Side-chain swaps in a minibinder against an LprI-like protein of Acinetobacter rudis

The surface that the binder covers is largely helical, with small and hydrophobic side chains bordered by polar and charged ones. It belongs to the lysozyme inhibitor LprI-like N-terminal domain-containing protein of Acinetobacter rudis, and the binder is a 69-residue minibinder. All structures and binding outcomes here are predicted by computer, and none is measured experimentally.

Target sequence: MMKILIQSLSLGSLITVSSLLYAAPVANELSKSFHLCTENANGIIEQAACLSNESDLQENRLKRIYTGLQSKLSSEQKEQLVISQQKWMAAKESDSILETIIYDHSQPENLQMKLNEIKRVKARADQLEQYLTITQ

Starting binder sequence: VKLLEKFLKNFPNPEEMKQLYEAVLRILKALADDDDDDDDASILSEDDDDEGEEVIMKKAQRAYRFLYG

Predicted starting complex, target first:
């Protein structure tokens, strides 16, 4: 009866894989500066400082790529990019609001919400950078 | 230091804010040491105190919101 639950095969493997994904500091997810910052961080206060610095880096990167992409586009393409960016910002704000309802507002979970937001900004910058590459 | 002292005078939780300011300062110094050996800590230079303090203060305020906001 206990072995009929099938739980042992799939769940065990998934847990192990998930641990590896979060335990490894993967440079292509966030900046090398963020990895170094978190390696040197002592406690949650310094972790928050690392996130603050990374937020600056990723937001500035998104702004730079967005501006560069606009300079390569026709007027019609620019109009669609503006619309796309406005909708992306609205979706990002909605996700932030949703997470304030899901998370329990402890300090670690507050920092997790901010990490999630920074990753969304990075992902958008990556997406726009792909467009910039195609237009050149 | 001058901008931090002025800001803390009216801040509701000055000890937490001071800790964050010092944490940002330490983290930025550690990153500068790893990146280019010690000569490029310009925002930590005493000759640029007001400008460096403003950068550190803005980062610290954001980190404060991350933790306590």
């Amino acid at each position: 009866m206990m072995k009929i639950l099938i739980q042992s095969l799939s769940l065990g493997s998934l847990i192990t894989v998930s641990s590896l994904l979060y335990a490894a500091p993967v440079a292509n997810e966030l900046s090398k500066s963020f990895h170094l910052c978190t390696e040197n961080a002592n406690g949650i206060i310094e972790q928050a400082a690392c996130l603050s610095n990374e937020s600056d880096l990723q937001e500035n990167r998104l702004k730079r790529i967005y501006t560069g992409l606009q300079s390569k586009l026709s007027s019609e393409q620019k109009e669609q990019l503006v619309i796309s960016q406005q909708k992306w910002m609205a979706a990002k704000e909605s996700d932030s609001i949703l997470e304030t309802i899901i998370y329990d507002h402890s300090q670690p979970e507050n920092l997790q919400m901010k990490l999630n937001e920074i990753k969304r900004v990075k992902a958008r910058a990556d997406q726009l950078e792909q467009y910039l590459t195609i237009t050149q | 230091v001058k901008l931090l002292e002025k800001f803390l005078k009216n801040f509701p939780n000055p000890e937490e804010m001071k800790q964050l300011y010092e944490a940002v300062l330490r983290i930025l110094k550690a990153l500068a040491d790893d990146d280019d050996d010690d000569d490029d800590a310009s925002i930590l230079s005493e000759d640029d105190d007001d400008e460096g303090e403003e950068v550190i203060m803005k980062k610290a305020q954001r980190a404060y919101r991350f933790l306590y906001g």

In the starting model, the binder's second helix lies against target residues S33, L36, C37, I45, E46, A49 and C50. Its third helix runs past target residues A48, L51, S52, N53 and D56 and reaches Q107, N110, L111 and K114. Every swap is made in the binder, and each step is compared with the reference, the best design up to that point.

The first step, F66E, is predicted to diminish binding. F66, in the binder's third helix, rests against target L51, S52 and K114, whereas glutamate keeps only the contact with K114. Binder R62 also loses its hydrogen bond to the backbone of target S52. An acid beside a lysine might seem a good match, but no salt bridge appears, and the likely cost is placing a charge against a partly hydrophobic patch.

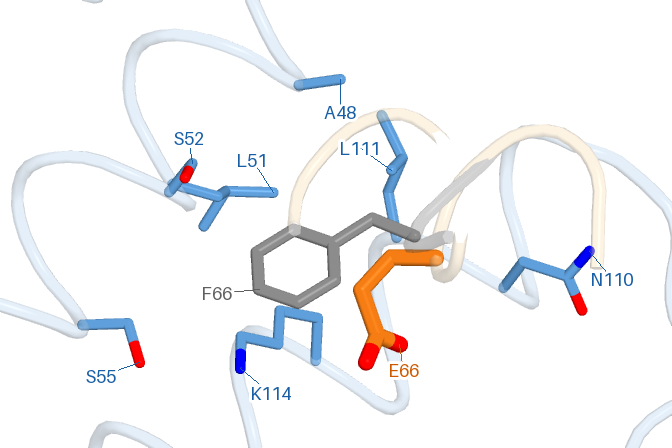
F66E is shown with target L51, S52 and K114, with the old side chain in gray, the new one in orange and target residues in blue. In every panel, a dashed line is a polar contact in that particular model; the text follows the consensus of the predictions, so the two can differ.

The next step, A63Y/Y68V, underperforms in silico by a wide margin. In the reference, binder A63 sits against target A48, and binder Y68 only grazes target I45 and Q107. The variant cannot be placed reliably on the target, so its contacts are unknown. A tyrosine may be too bulky for a spot where two alanines meet, although the effects of the paired swaps cannot be separated.

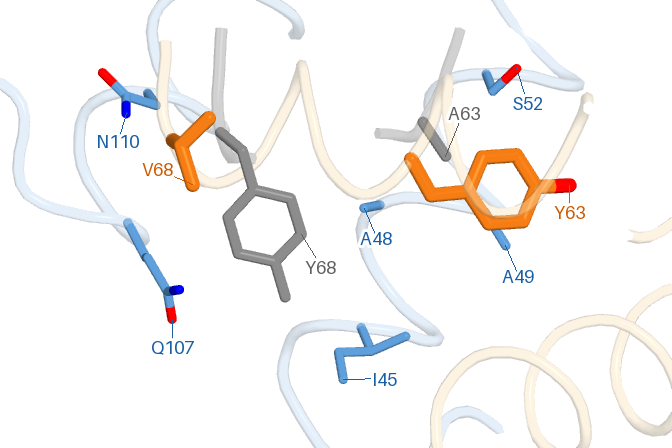
A63Y/Y68V is shown near target I45, A48, A49 and Q107.

With F66L, predicted binding is essentially unchanged. Leucine gives up the ring's contacts with target L51 and S52, but it keeps K114, reaches L111 and hydrogen bonds to N110 through its backbone. The neighbouring binder L67 adds a backbone hydrogen bond to target Q107. These gains plausibly offset the losses in this background, and the reference retains F66.

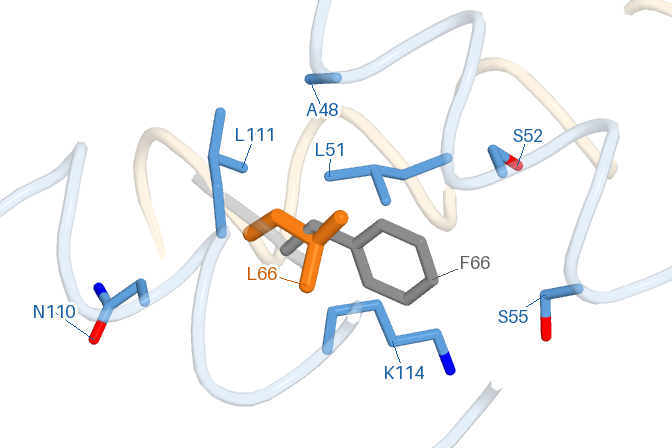
F66L is shown among target L51, S52, N110, L111 and K114.

K59T is expected neither to help nor to hurt. K59, in the binder's third helix, forms a salt bridge with target D56, a hydrogen bond to N53 and a backbone hydrogen bond to S52. The short, uncharged threonine keeps only the backbone bond and settles against S52, while binder R62 and F66 gain contact with target D56 and S55, respectively. The lysine's polar interactions thus appear replaceable here, but the swap offers no advantage and is dropped.

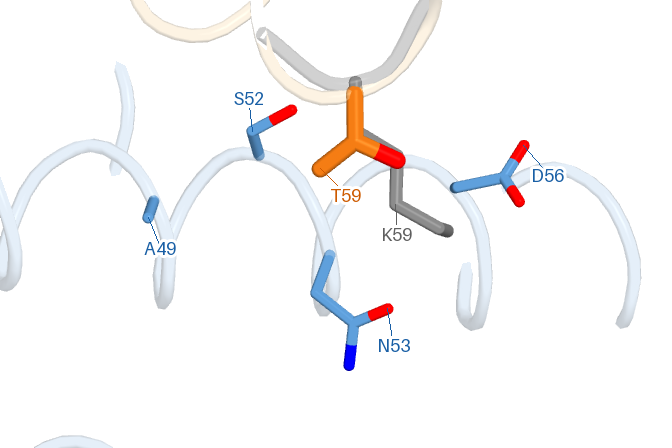
K59T is shown beside target S52, N53 and D56.

D40G makes no appreciable difference to predicted binding. The position lies in the binder's long acidic loop, and neither aspartate nor glycine stays in contact with the target. Removing a charge and adding flexibility here seem to matter little, and the starting design remains the reference.

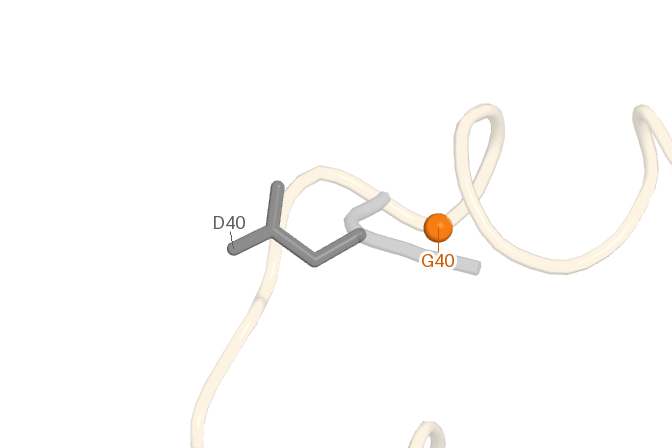
D40G is shown with the old binder laid onto the new pose and no target residue close enough to be drawn.

D34V/Y68N is predicted to boost binding and becomes the reference. In the binder's loop, D34 only brushes target L36, and valine makes no lasting contact. At the end of the third helix, asparagine replaces the tyrosine's marginal contacts with a hydrogen bond to target Q107, a natural pairing of two amides. Elsewhere, binder E16 meets target I45 and binder F66 meets target S55, while binder I27 loses target C50. The new hydrogen bond is an attractive explanation, but neither swap is tested alone, so the gain belongs to the pair.

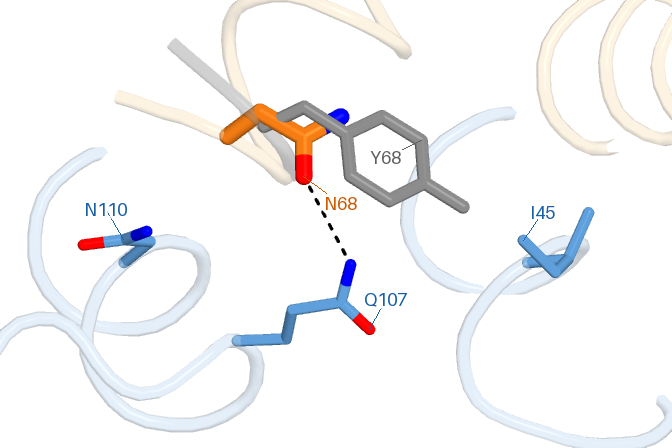
Y68N is shown with target I45, Q107 and N110.

D35F/R62L gives a far poorer predicted binder. Binder D35 is a loop residue with no persistent partner, whereas R62 in the third helix lies against target S52, hydrogen bonds to it and forms a salt bridge with target D56. The variant has no dependable modelled position on the target. Leucine can supply neither the charge nor the side-chain hydrogen bonds of arginine, which may account for the loss, though the phenylalanine in the loop could also contribute.

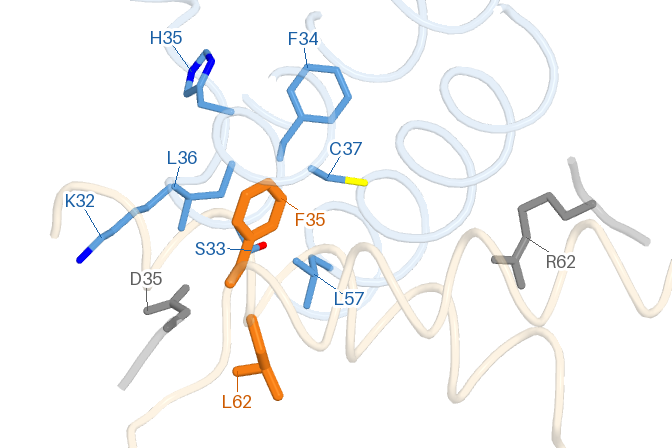
D35F/R62L is shown laid onto the earlier design's pose, with target residues including S33, F34, H35, L36 and C37.

R62K outperforms the reference in silico and takes its place. Lysine gives up the arginine's hydrogen bonds to target S52 but still touches that residue and keeps the salt bridge with D56. It also gains a hydrogen bond to target S55 and a salt bridge with target E59. A flexible, positively charged side chain appears to suit this acidic edge of the site, which is consistent with the result for the leucine-containing variant.

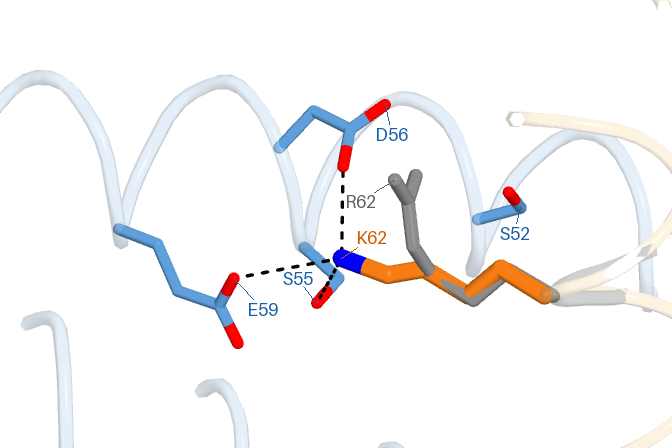
R62K is shown with target S52, S55, D56 and E59.

K59R, the opposite exchange about one helical turn away, is expected to hurt binding. Arginine preserves the salt bridge with target D56 and the backbone hydrogen bond to S52, and it lies against N53 and D56 without the lysine's hydrogen bond to N53. Threonine lost that same bond earlier at no evident cost, so the contacts do not fully explain this result. The binder keeps K59.

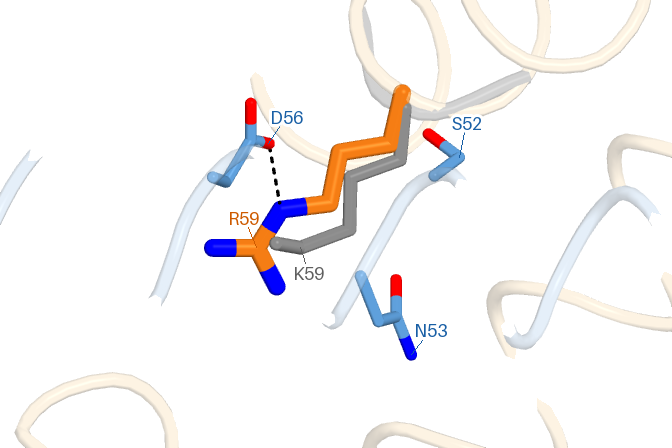
K59R is shown next to target S52, N53 and D56.

I27V/I43V yields a better predicted binder and is carried forward as the reference. In the binder's second helix, I27 contacts target C37, E46 and A49; the smaller valine keeps C37 and A49 and trades E46 for N53. Binder position 43, in the loop, has no sustained target contact with either residue.

The contacts also shift well away from these two swaps. Binder F66 now reaches target A48 and L111, and the backbone of the terminal G69 hydrogen bonds to target H105. Binder K62 loses target S52, S55 and E59 but keeps D56. Trimming position 27 may let the helices seat differently, although its effect is not isolated from that of I43V.

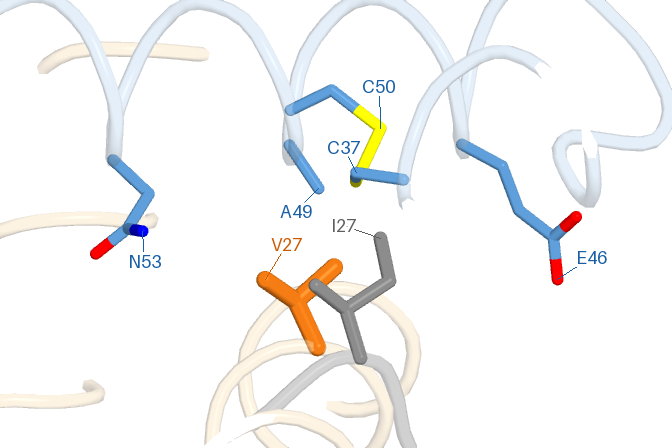
I27V is shown among target C37, E46, A49, C50 and N53.

D39E leaves predicted binding about where it was. The swap lengthens a side chain in the binder's acidic loop and preserves its charge, and neither residue engages the target consistently. The reference stays as it is.

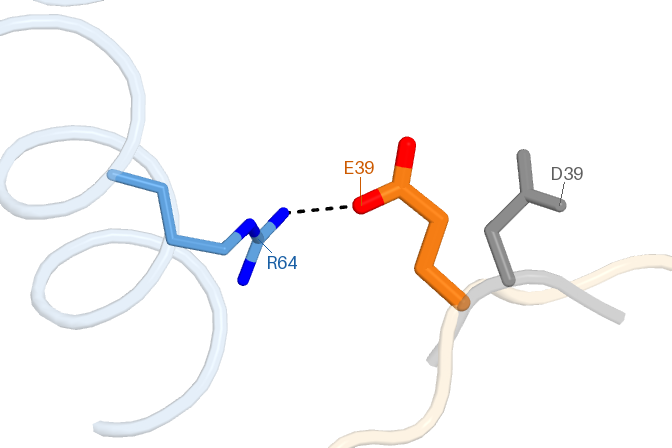
D39E is shown with target R64.

F66I/G69P is predicted to diminish binding sharply. Binder F66 by now spans target A48, L51, S52, L111 and K114, and isoleucine holds all of these except A48. Proline at the binder's terminus rests against target N110 and lacks the glycine's backbone hydrogen bond to H105. New contacts from binder V34 to target L36 and from binder K62 to target S52 and S55 evidently do not compensate. This step alone cannot apportion the loss between the two swaps.

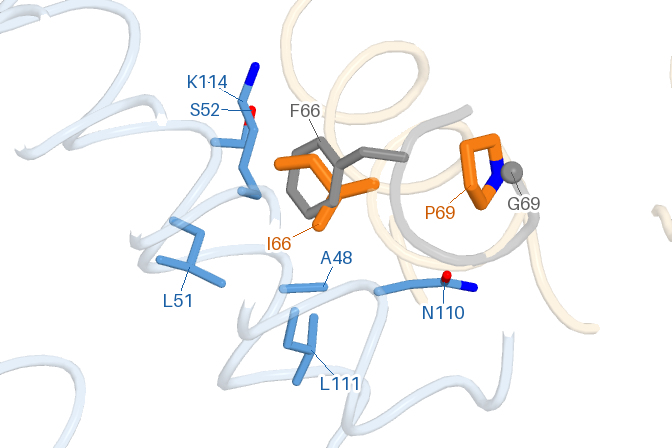
F66I/G69P is shown with target A48, L51, S52, N110, L111 and K114.

F66L, made on the present reference, underperforms heavily in silico. Leucine keeps target A48, S52, L111 and K114 but does not reach L51. Binder E16 loses target I45 and Q107, and binder G69 loses target H105, although binder R26 gains close contact with target E46 and binder L67 with I45 and A48. The same swap was neutral in the starting design, where it also lost L51. One reading is that the ring has become more valuable in the current arrangement, so tolerance of a swap in one background need not carry over to another.

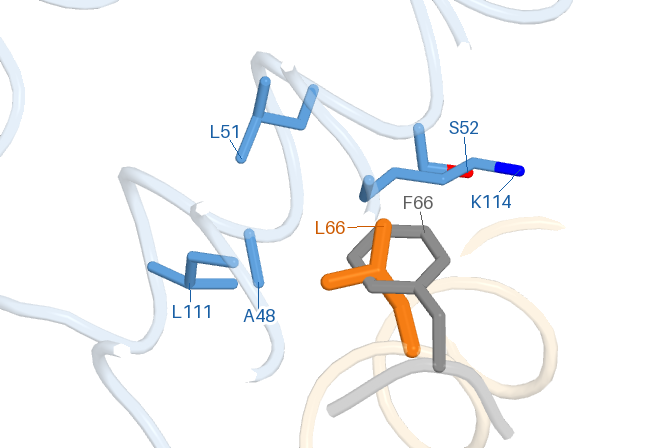
F66L is shown against target A48, L51, S52, L111 and K114.

V24A/E54M is a poorer predicted binder than the reference. V24, in the binder's second helix, sits against target A49, which the shorter alanine scarcely reaches. Binder position 54, in the third helix, stays clear of the target as either glutamate or methionine. Binder K62 regains its salt bridge with target E59, and binder L67 contacts target I44. Thinner hydrophobic contact over A49 is a plausible cause of the decline, but a contribution from E54M cannot be excluded.

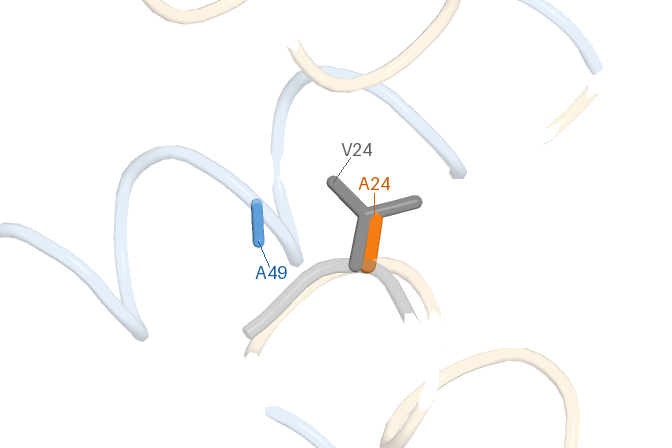
V24A is shown opposite target A49.

On its own, F66I is expected to hurt binding substantially. Isoleucine again misses target A48, and binder E16, V27 and G69 lose their contacts with target I45, N53 and H105, respectively. Binder Q19 picks up target I45, and binder K62 returns to target S52 and S55. This swap is therefore enough for a large predicted loss without G69P. Isoleucine and leucine are both hydrophobic, yet neither touches A48 and L51 together, which suggests that the size and shape of the ring matter in this background.

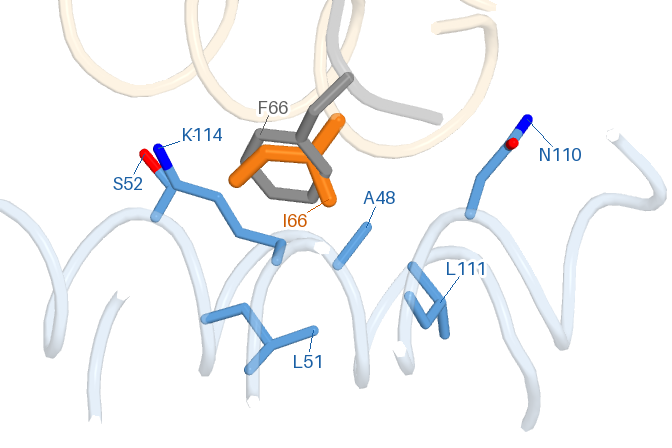
F66I is shown with target A48, L51, S52, L111 and K114.

E46S/F66I also falls far short of the reference in silico. The binder's own E46 is a loop residue, and neither it nor serine holds a target contact. Isoleucine shows the same gap at target A48, while binder E16 loses target I45 and Q107 and binder V27 loses target N53. Binder K62 recovers target S52, S55 and E59 without rescuing the design. Given the result for F66I alone, the loop swap is not needed to explain the loss.

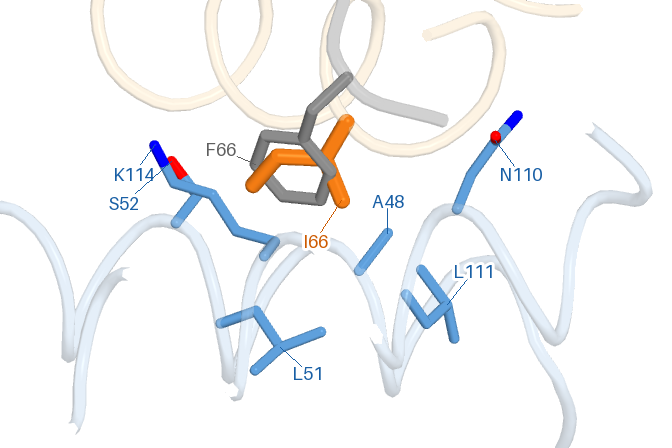
F66I is shown surrounded by target A48, L51, S52, N110, L111 and K114.

The best design overall is the reference established by I27V/I43V, which also carries D34V, Y68N and R62K. It is a far better predicted binder than the starting design, and its interface is modelled with confidence.

Final binder sequence: VKLLEKFLKNFPNPEEMKQLYEAVLRVLKALADVDDDDDDASVLSEDDDDEGEEVIMKKAQKAYRFLNG

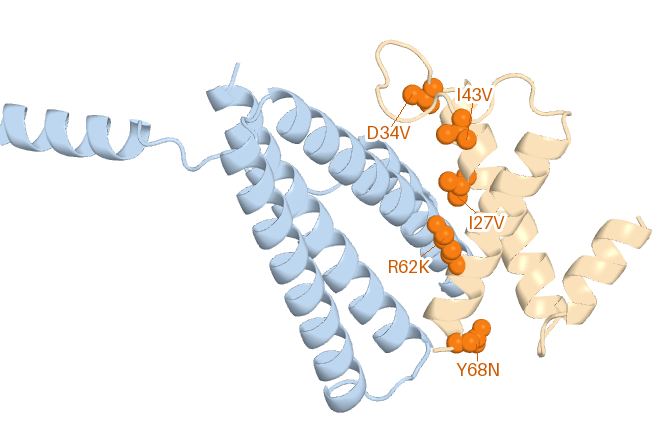
The whole final complex is shown with the target in pale blue, the binder in pale orange and the side chains that differ from the start as orange spheres.

For this target, the predictions favor a binder whose third helix places phenylalanine at position 66, across target A48, L51, S52, L111 and K114. Beside it, a small A63 faces target A48, and L67 meets target Q107 and L111. On the second helix, the favored design has compact hydrophobic side chains, with L20 against target I45, V24 against A49 and V27 against C37, A49 and N53. The evidence for binder positions 24, 27 and 63 comes only from paired swaps, and L20 and L67 are untested.

Around this core, the predictions favor lysine over arginine at binder positions 59 and 62, both facing target D56, although threonine is tolerated at 59 in the starting design. The best model also pairs binder R26 with target E46, binder E16 and N68 with target Q107, and the backbone of binder G69 with target H105. The single swaps at binder loop positions 39 and 40 have little predicted effect. The main things to avoid are glutamate at binder position 66 and, in the final background, leucine or isoleucine there. With less certainty, the predictions also disfavor a bulky residue at binder position 63, a shorter one at 24 and loss of the positive charge at 62.